User: The target is a FeoA family protein from Paracoccaceae, possibly just one domain of it: MSPHFQPLALSPTGASVAVAALIGGREMQRRMTELGIVVGRELRVIRGGSAGPLVVAVGETRLALGQELSRKILVTIAP

The starting nanobody, numbered sequentially along its chain, is: QVQLVESGGGSVQAGGSLRLSCAASGSLSDVIVFGWFRQAPGKEREGVAALLVSTGKTYYANSVKGRFTVSLDNAKNTVYLQMNSLKPEDTALYYCAAITKNSPGTSYEELFNYWGQGTQVTVSA

This is the structural model for those sequences.
Amino acid sequence: MSPHFQPLALSPTGASVAVAALIGGREMQRRMTELGIVVGRELRVIRGGSAGPLVVAVGETRLALGQELSRKILVTIAP
Amino acid sequence: QVQLVESGGGSVQAGGSLRLSCAASGSLSDVIVFGWFRQAPGKEREGVAALLVSTGKTYYANSVKGRFTVSLDNAKNTVYLQMNSLKPEDTALYYCAAITKNSPGTSYEELFNYWGQGTQVTVSA
């Protein structure tokens, strides 16, 4: 059983999570930062990405994230 | 390119303590997470502890929480696993591992794309 973080791509619909770390190259991390996905940010999973793009709410904004990007965002379950 | 070399394994009686060291070298600016795994004979390898480099935040498997502590000495580029109150069921080959920016990100263990060769810990009753 793993410690308490995982790729955002594995988060189920309805989960509230917090960004623990961003992995990926400098360009990919820049793109995430421009979208407001930074360490400590709380995200709500609107639709899980098990079979397609993952949709998250970042405050009032909804973002559709492809599997490659969502696998590079490590999250914990928000309390 | 990251190289990880574990040391500090050995034999100890139940209730004892050991500190494992993991010397890291290479492209360390690419490392996002350091982790410890273990594999007991006949069992699947399991995650034990993890440390996020950017924040210093640590995470533990429930079976070791309160007994094990992971830490990083940035000056020495060395990751430690302090293991207290050891039990016979902690007997295993312990691995240091790292997640870098190039990780494929498919499962917890598969996130770790660099691995050491392991150090044996044996806890006798």
């Amino acid at each position: 059983m793993s410690p308490h973080f995982q790729p955002l791509a594995l988060s189920p619909t309805g989960a509230s999570v917090a960004v623990a770390a961003l992995i990926g190259g400098r360009e990919m991390q820049r793109r995430m930062t421009e979208l407001g996905i930074v360490v400590g940010r709380e995200l709500r999973v609107i639709r899980g990405g098990s079979a397609g793009p993952l949709v998250v709410a970042v405050g009032e904004t909804r973002l559709a994230l492809g599997q490659e990007l969502s696998r590079k965002i490590l999250v914990t379950i928000a309390p | 390119q990251v190289q990880l070399v574990e040391s500090g394994g050995g034999s100890v009686q139940a209730g004892g303590s050991l500190r494992l060291s993991c010397a890291a070298s290479g492209s360390l600016s690419d490392v996002i997470v350091f982790g410890w795994f273990r594999q007991a004979p006949g069992k699947e390898r399991e995650g034990v502890a993890a440390l996020l480099v950017s924040t210093g935040k640590t995470y533990y498997a429930n079976s070791v929480k309160g007994r094990f502590t992971v830490s990083l000495d940035n000056a020495k580029n060395t990751v430690y696993l302090q293991m207290n109150s050891l039990k016979p069921e902690d007997t295993a080959l312990y691995y240091c591992a790292a997640i870098t920016k190039n990780s494929p990100g498919t499962s917890y263990e598969e996130l770790f794309n660099y691995w050491g060769q392991g150090t044996q810990v044996t806890v006798s009753a």

How does it sit?

Model: Val33 in CDR1, Ala50, Leu52 and Tyr59 in CDR2, and Tyr108 in CDR3 gather around Phe5, in the target's N-terminal loop. CDR3 also reaches target Pro7, Gly24, Lys72 and Leu74. All structures and binding changes here are computed, not measured. The best design so far serves as the reference.

User: Binder Ile99, in CDR3, grazes target Phe5, Ile23 and Leu74. Tell me whether p.Ile99Gly affects binding.

Model: It seems to: predicted binding weakens sharply, and no reliable pose emerges. Glycine may leave a cavity and loosen the loop. The starting design remains the reference.

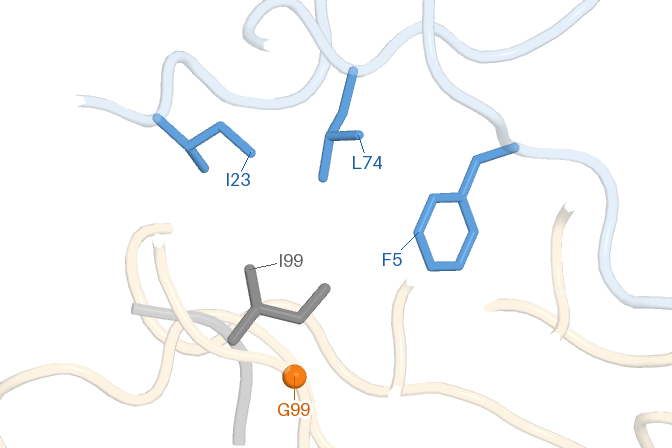
The p.Ile99Gly site with target Phe5, Ile23 and Leu74, showing the old side chain in gray, the new in orange and the target in blue. Only one of the repeated predictions is pictured each time, with dashes for its possible hydrogen bonds; the text counts only contacts that most of the models share.

User: In CDR3, Lys101 touches target Gly24 and shares a backbone hydrogen bond with it, while Pro104 skims target Arg71 and Lys72. Is p.Lys101Ile+p.Pro104Lys likely to make the binder stickier?

Model: Yes, it is predicted to be stickier and becomes the reference. Ile101 keeps the contact without the bond, and binder Thr106 now meets target Arg71. Lys104 lands near the like-charged target Lys72, so the contacts hardly explain the gain, and neither mutation can be credited alone.

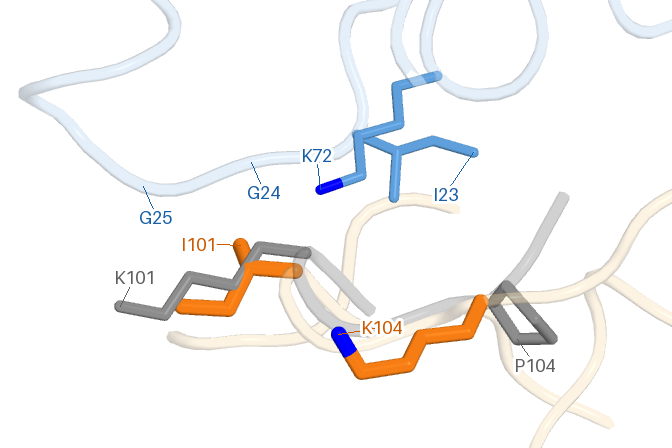
The p.Lys101Ile+p.Pro104Lys sites with target Ile23, Gly24, Gly25 and Lys72.

User: Binder Ile99 now rests against target Ile23, and Ile101 against target Gly24. Does the p.Ile99Phe+p.Ile101Asp variant hold on more tightly?

Model: Seemingly not; its predicted grip loosens greatly, so it is dropped. The pose shifts, with Phe99 meeting target Leu74 and Asp101 only brushing Ile23. Contacts with target His4 and Arg71 are lost. The bulky ring, a charge beside a nonpolar patch, or both could be responsible.

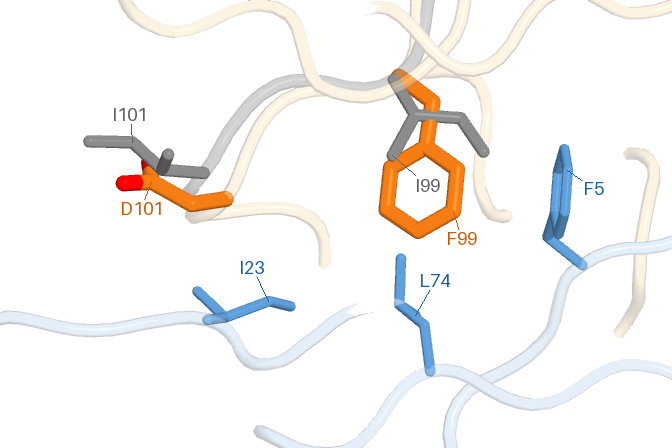
The p.Ile99Phe+p.Ile101Asp sites with target Phe5, Ile23 and Leu74, the old binder overlaid on the new pose.

User: Val33, in CDR1, leans on target Phe5. Rank p.Val33Thr against the reference.

Model: The reference is predicted to bind more strongly and stays. Thr33 still touches Phe5, and binder Ile101 gains a backbone bond with target Gly24. Threonine has nearly valine's shape, but its hydroxyl probably suits this greasy spot less well.

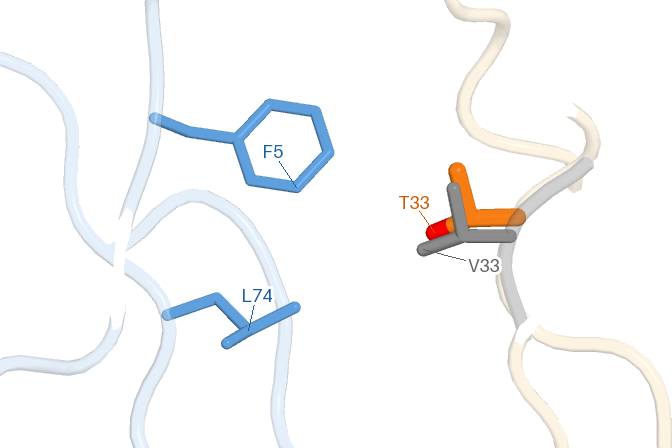
The p.Val33Thr site with target Phe5 and Leu74.

User: Thr106, in CDR3, touches target Arg71. Suppose p.Thr106Trp were introduced. What would happen?

Model: Binding is expected to improve, making this the reference. Trp106 spans target Ala9, Leu10, Gln67 and Arg71, and its broad ring plausibly buries helical surface that threonine cannot reach. Binder Ser103 gains a backbone hydrogen bond to Arg71, and Ile99 trades target Ile23 for Phe5.

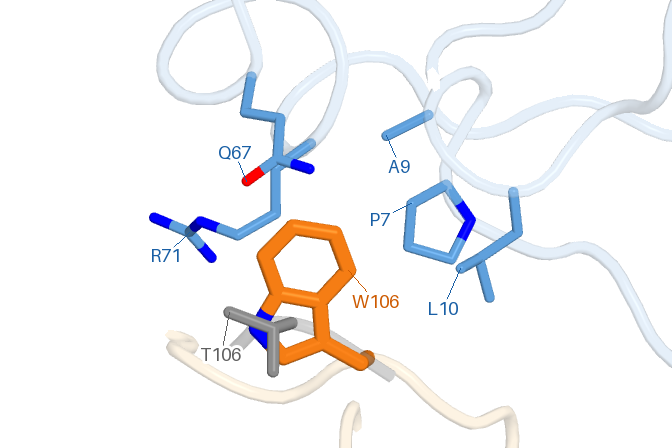
The p.Thr106Trp site with target Pro7, Ala9, Leu10, Gln67 and Arg71.

User: Thr55, in CDR2, just brushes target Val39. Is the p.Thr55Tyr variant a stronger binder?

Model: No, it is predicted to bind about as well, so threonine stays. Tyr55 settles against Val39 and binder Leu52 picks up target Ala21, but contact at this apparent rim seems to add little.

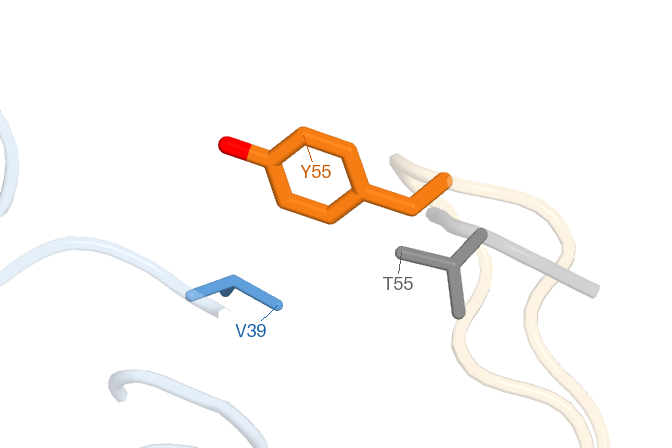
The p.Thr55Tyr site with target Val39.

User: Ile32, in CDR1, lies against target Ile23. Tell me whether p.Ile32Val affects binding.

Model: It seems to: predicted binding improves, and this candidate becomes the reference. Val32 touches the same Ile23. The shorter side chain may fit more comfortably, though the contacts show no cause.

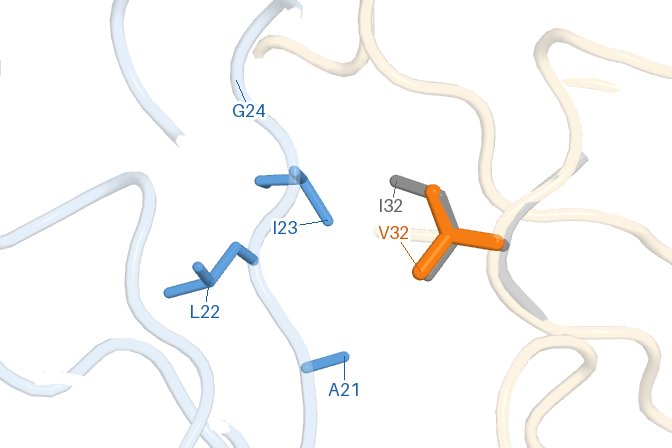
The p.Ile32Val site with target Ala21, Leu22, Ile23 and Gly24.

User: Ser54, in CDR2, grazes target Val39, and Thr100, in CDR3, grazes target Ile23. Is p.Ser54Val+p.Thr100Ile likely to be stickier?

Model: No, it is modelled as less sticky, and neither mutation is kept. Val54 has no lasting contact, and Ile100 still only grazes Ile23. Binder Asn102 gains hydrogen bonds to the backbone of target Ile23 and Gly25, but Tyr59 loses target His4 and Ile99 loses target Phe5. Added hydrophobicity perhaps earns nothing where it stays unburied.

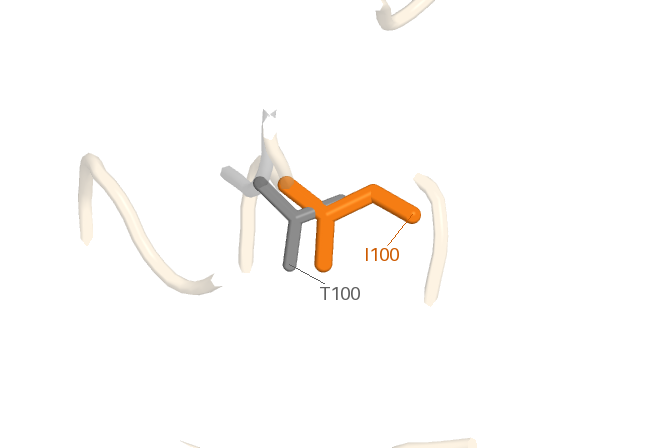
The p.Thr100Ile site, with no target residue close enough to draw.

User: Tyr59, in CDR2, covers target His4, Phe5 and Thr76, and the backbone of Ser103, in CDR3, bonds to target Arg71. Does p.Tyr59Val+p.Ser103Thr hold on more tightly?

Model: Seemingly not; the computed grip is far looser, and the reference stands. Thr103 keeps the bond, but Val59 misses Thr76, and binder Trp106 slips off target Ala9 and Leu10. Valine may be too short, or threonine's branch may disturb the loop.

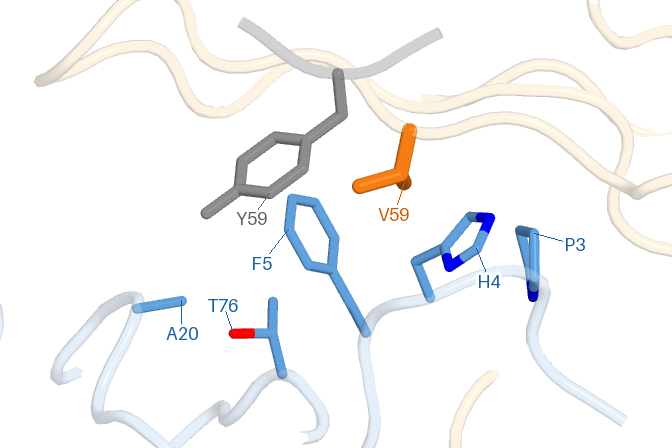
The p.Tyr59Val site with target Pro3, His4, Phe5, Ala20 and Thr76.

User: Binder Ile101 sits against target Ile23 and Gly24. How does p.Ile101Arg rank against the reference?

Model: The reference is predicted to bind more strongly, so isoleucine stays. Arg101 hydrogen-bonds to target Gln29 and, backbone to backbone, with Gly24. Those bonds probably fail to repay the lost nonpolar packing.

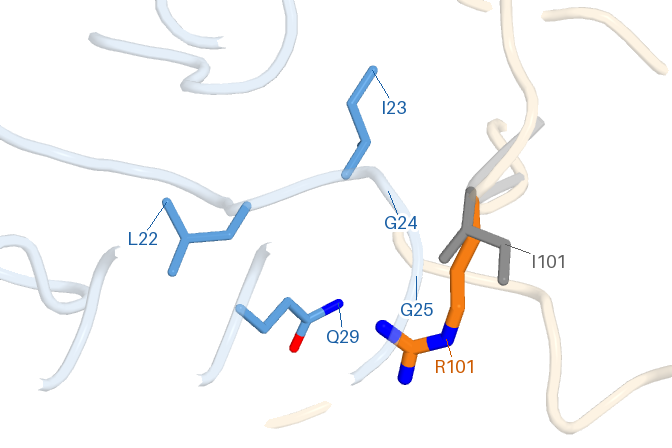
The p.Ile101Arg site with target Leu22, Ile23, Gly24, Gly25 and Gln29.

User: Binder Trp106 covers target Ala9, Leu10, Gln67 and Arg71. What would p.Trp106Gly do?

Model: Predicted binding weakens, so tryptophan stays. Gly106 only skims target Pro7 and Leu10, and binder Ser103 switches its bond from target Arg71 to Lys72. This supports the idea that the ring's coverage matters.

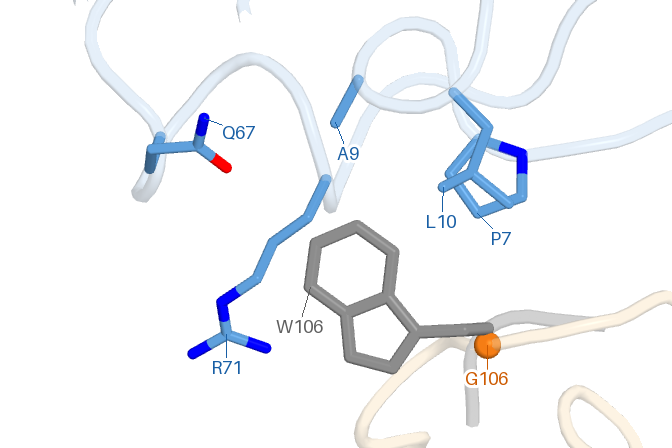
The p.Trp106Gly site with target Pro7, Ala9, Leu10, Gln67 and Arg71.

User: Binder Ser54 lightly touches target Val39. Is the p.Ser54Pro variant a stronger binder?

Model: No, predicted binding is about equal, and serine stays. Pro54 makes no persistent contact, suggesting that serine's touch contributes little.

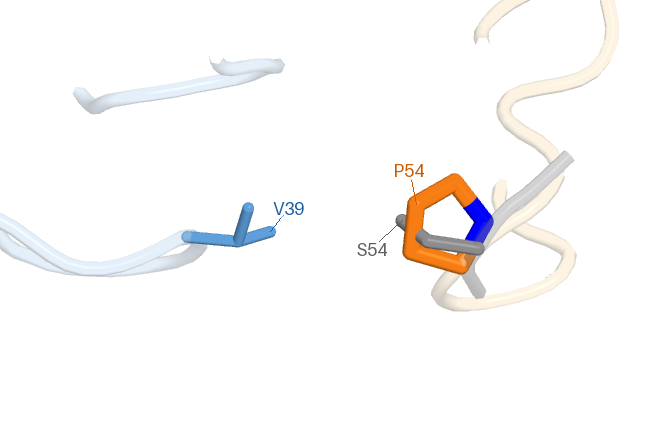
The p.Ser54Pro site with target Val39.

User: In CDR2, Lys57 has no stable target contact, while Tyr59 meets target His4, Phe5 and Thr76. Tell me whether p.Lys57Arg+p.Tyr59Leu affects binding.

Model: It seems to: modelled binding improves, giving a new reference. Arg57 lies against Thr76 and hydrogen-bonds to it, Leu59 keeps Phe5, and binder Phe112 also reaches that ring. The pair may divide up tyrosine's job, though their separate effects are unknown.

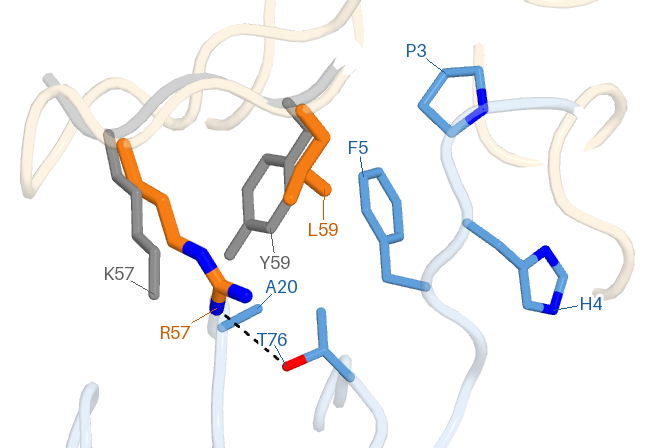
The p.Lys57Arg+p.Tyr59Leu sites with target Pro3, His4, Phe5, Ala20 and Thr76.

User: Binder Val33 still contacts target Phe5. Is p.Val33Ile likely to be stickier?

Model: No, predicted binding is essentially unchanged, so valine stays. Ile33 reaches target Ala21 as well as Phe5. Given the threonine result, nonpolar character seems to matter more here than an extra carbon.

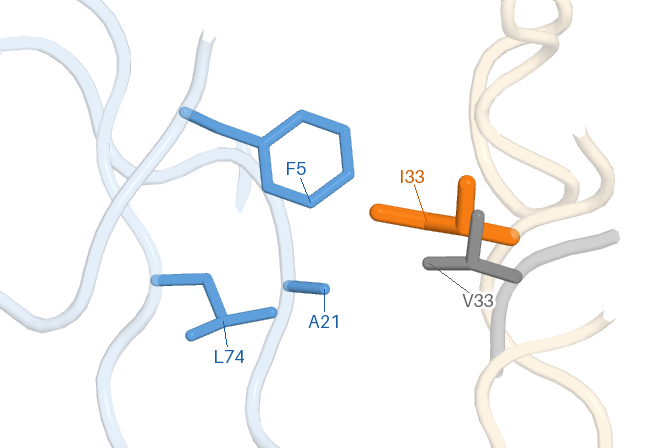
The p.Val33Ile site with target Phe5, Ala21 and Leu74.

User: Binder Ser103 bonds through its backbone to target Arg71. Does p.Ser103Asp hold on more tightly?

Model: Seemingly not; the predicted grip is much looser, and serine stays. Asp103 has no lasting contact, and binder Phe112 leaves target Phe5. Although aspartate might be expected to pair with arginine, it may instead upset the loop shape that presents the backbone.

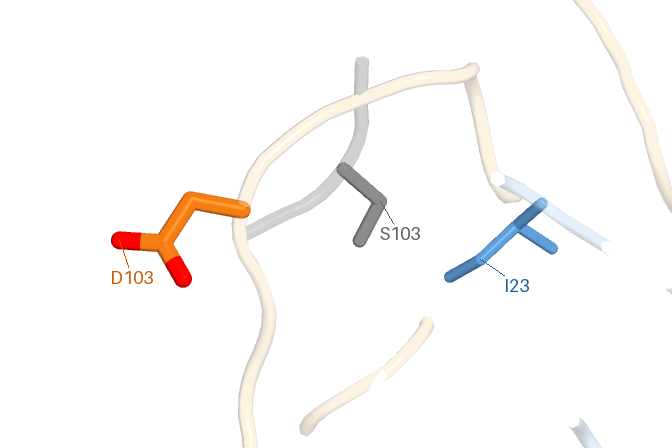
The p.Ser103Asp site with target Ile23.

User: Leu111, in CDR3, nestles among target Phe5, Pro7 and Leu74. Rank p.Leu111Phe against the reference.

Model: The reference is computed to bind more strongly and is retained. Phe111 keeps those neighbors and adds target Gln6 and Ile23, but the ring may crowd a space that leucine already fills.

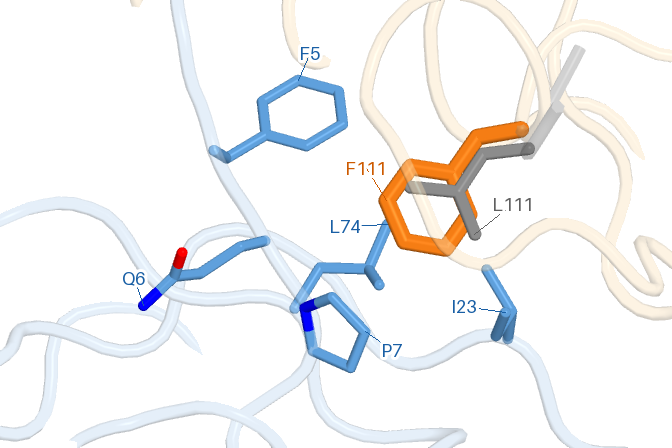
The p.Leu111Phe site with target Phe5, Gln6, Pro7, Ile23 and Leu74.

User: Which design comes out best?

Model: The one carrying p.Ile32Val+p.Lys57Arg+p.Tyr59Leu+p.Lys101Ile+p.Pro104Lys+p.Thr106Trp, predicted to bind far better than the start, with a confidently modelled interface: QVQLVESGGGSVQAGGSLRLSCAASGSLSDVVVFGWFRQAPGKEREGVAALLVSTGRTLYANSVKGRFTVSLDNAKNTVYLQMNSLKPEDTALYYCAAITINSKGWSYEELFNYWGQGTQVTVSA

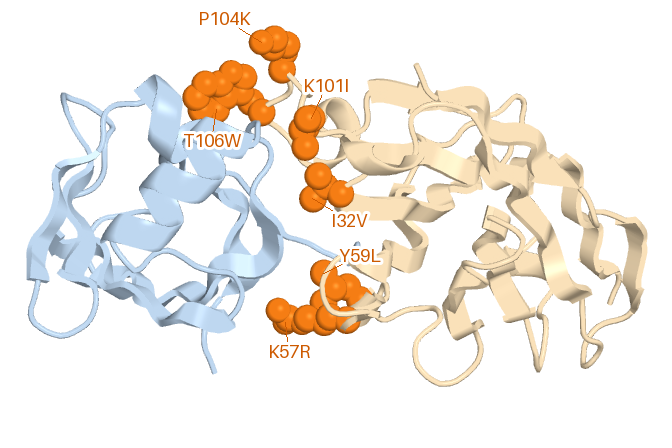
The final complex, with the target in pale blue, the binder in pale orange and side chains that differ from the start as orange spheres.

User: What does this target want from a binder?

Model: The predictions favor a hydrophobic collar around target Phe5, formed by binder Val33, Leu52, Leu59, Ile99, Tyr108, Leu111 and Phe112. Binder framework residues Gly47, Ala61 and Asn62 hold the target's Met1 and Ser2 nearby.

Beyond that, they favor a broad aromatic at binder position 106 over the target's helices, nonpolar Ile101 by target Gly24, compact Val32, and Ser103 with its backbone bonded to target Arg71. Arg57, reaching target Thr76, is favored in combination with Leu59.

In the binder, they argue against glycine at 99 or 106, a hydroxyl at 33, charge at 101, aspartate at 103 and extra bulk at 111. Positions 54 and 55 offer no predicted gain among the residues tried, and additional contacts alone do not make a better design.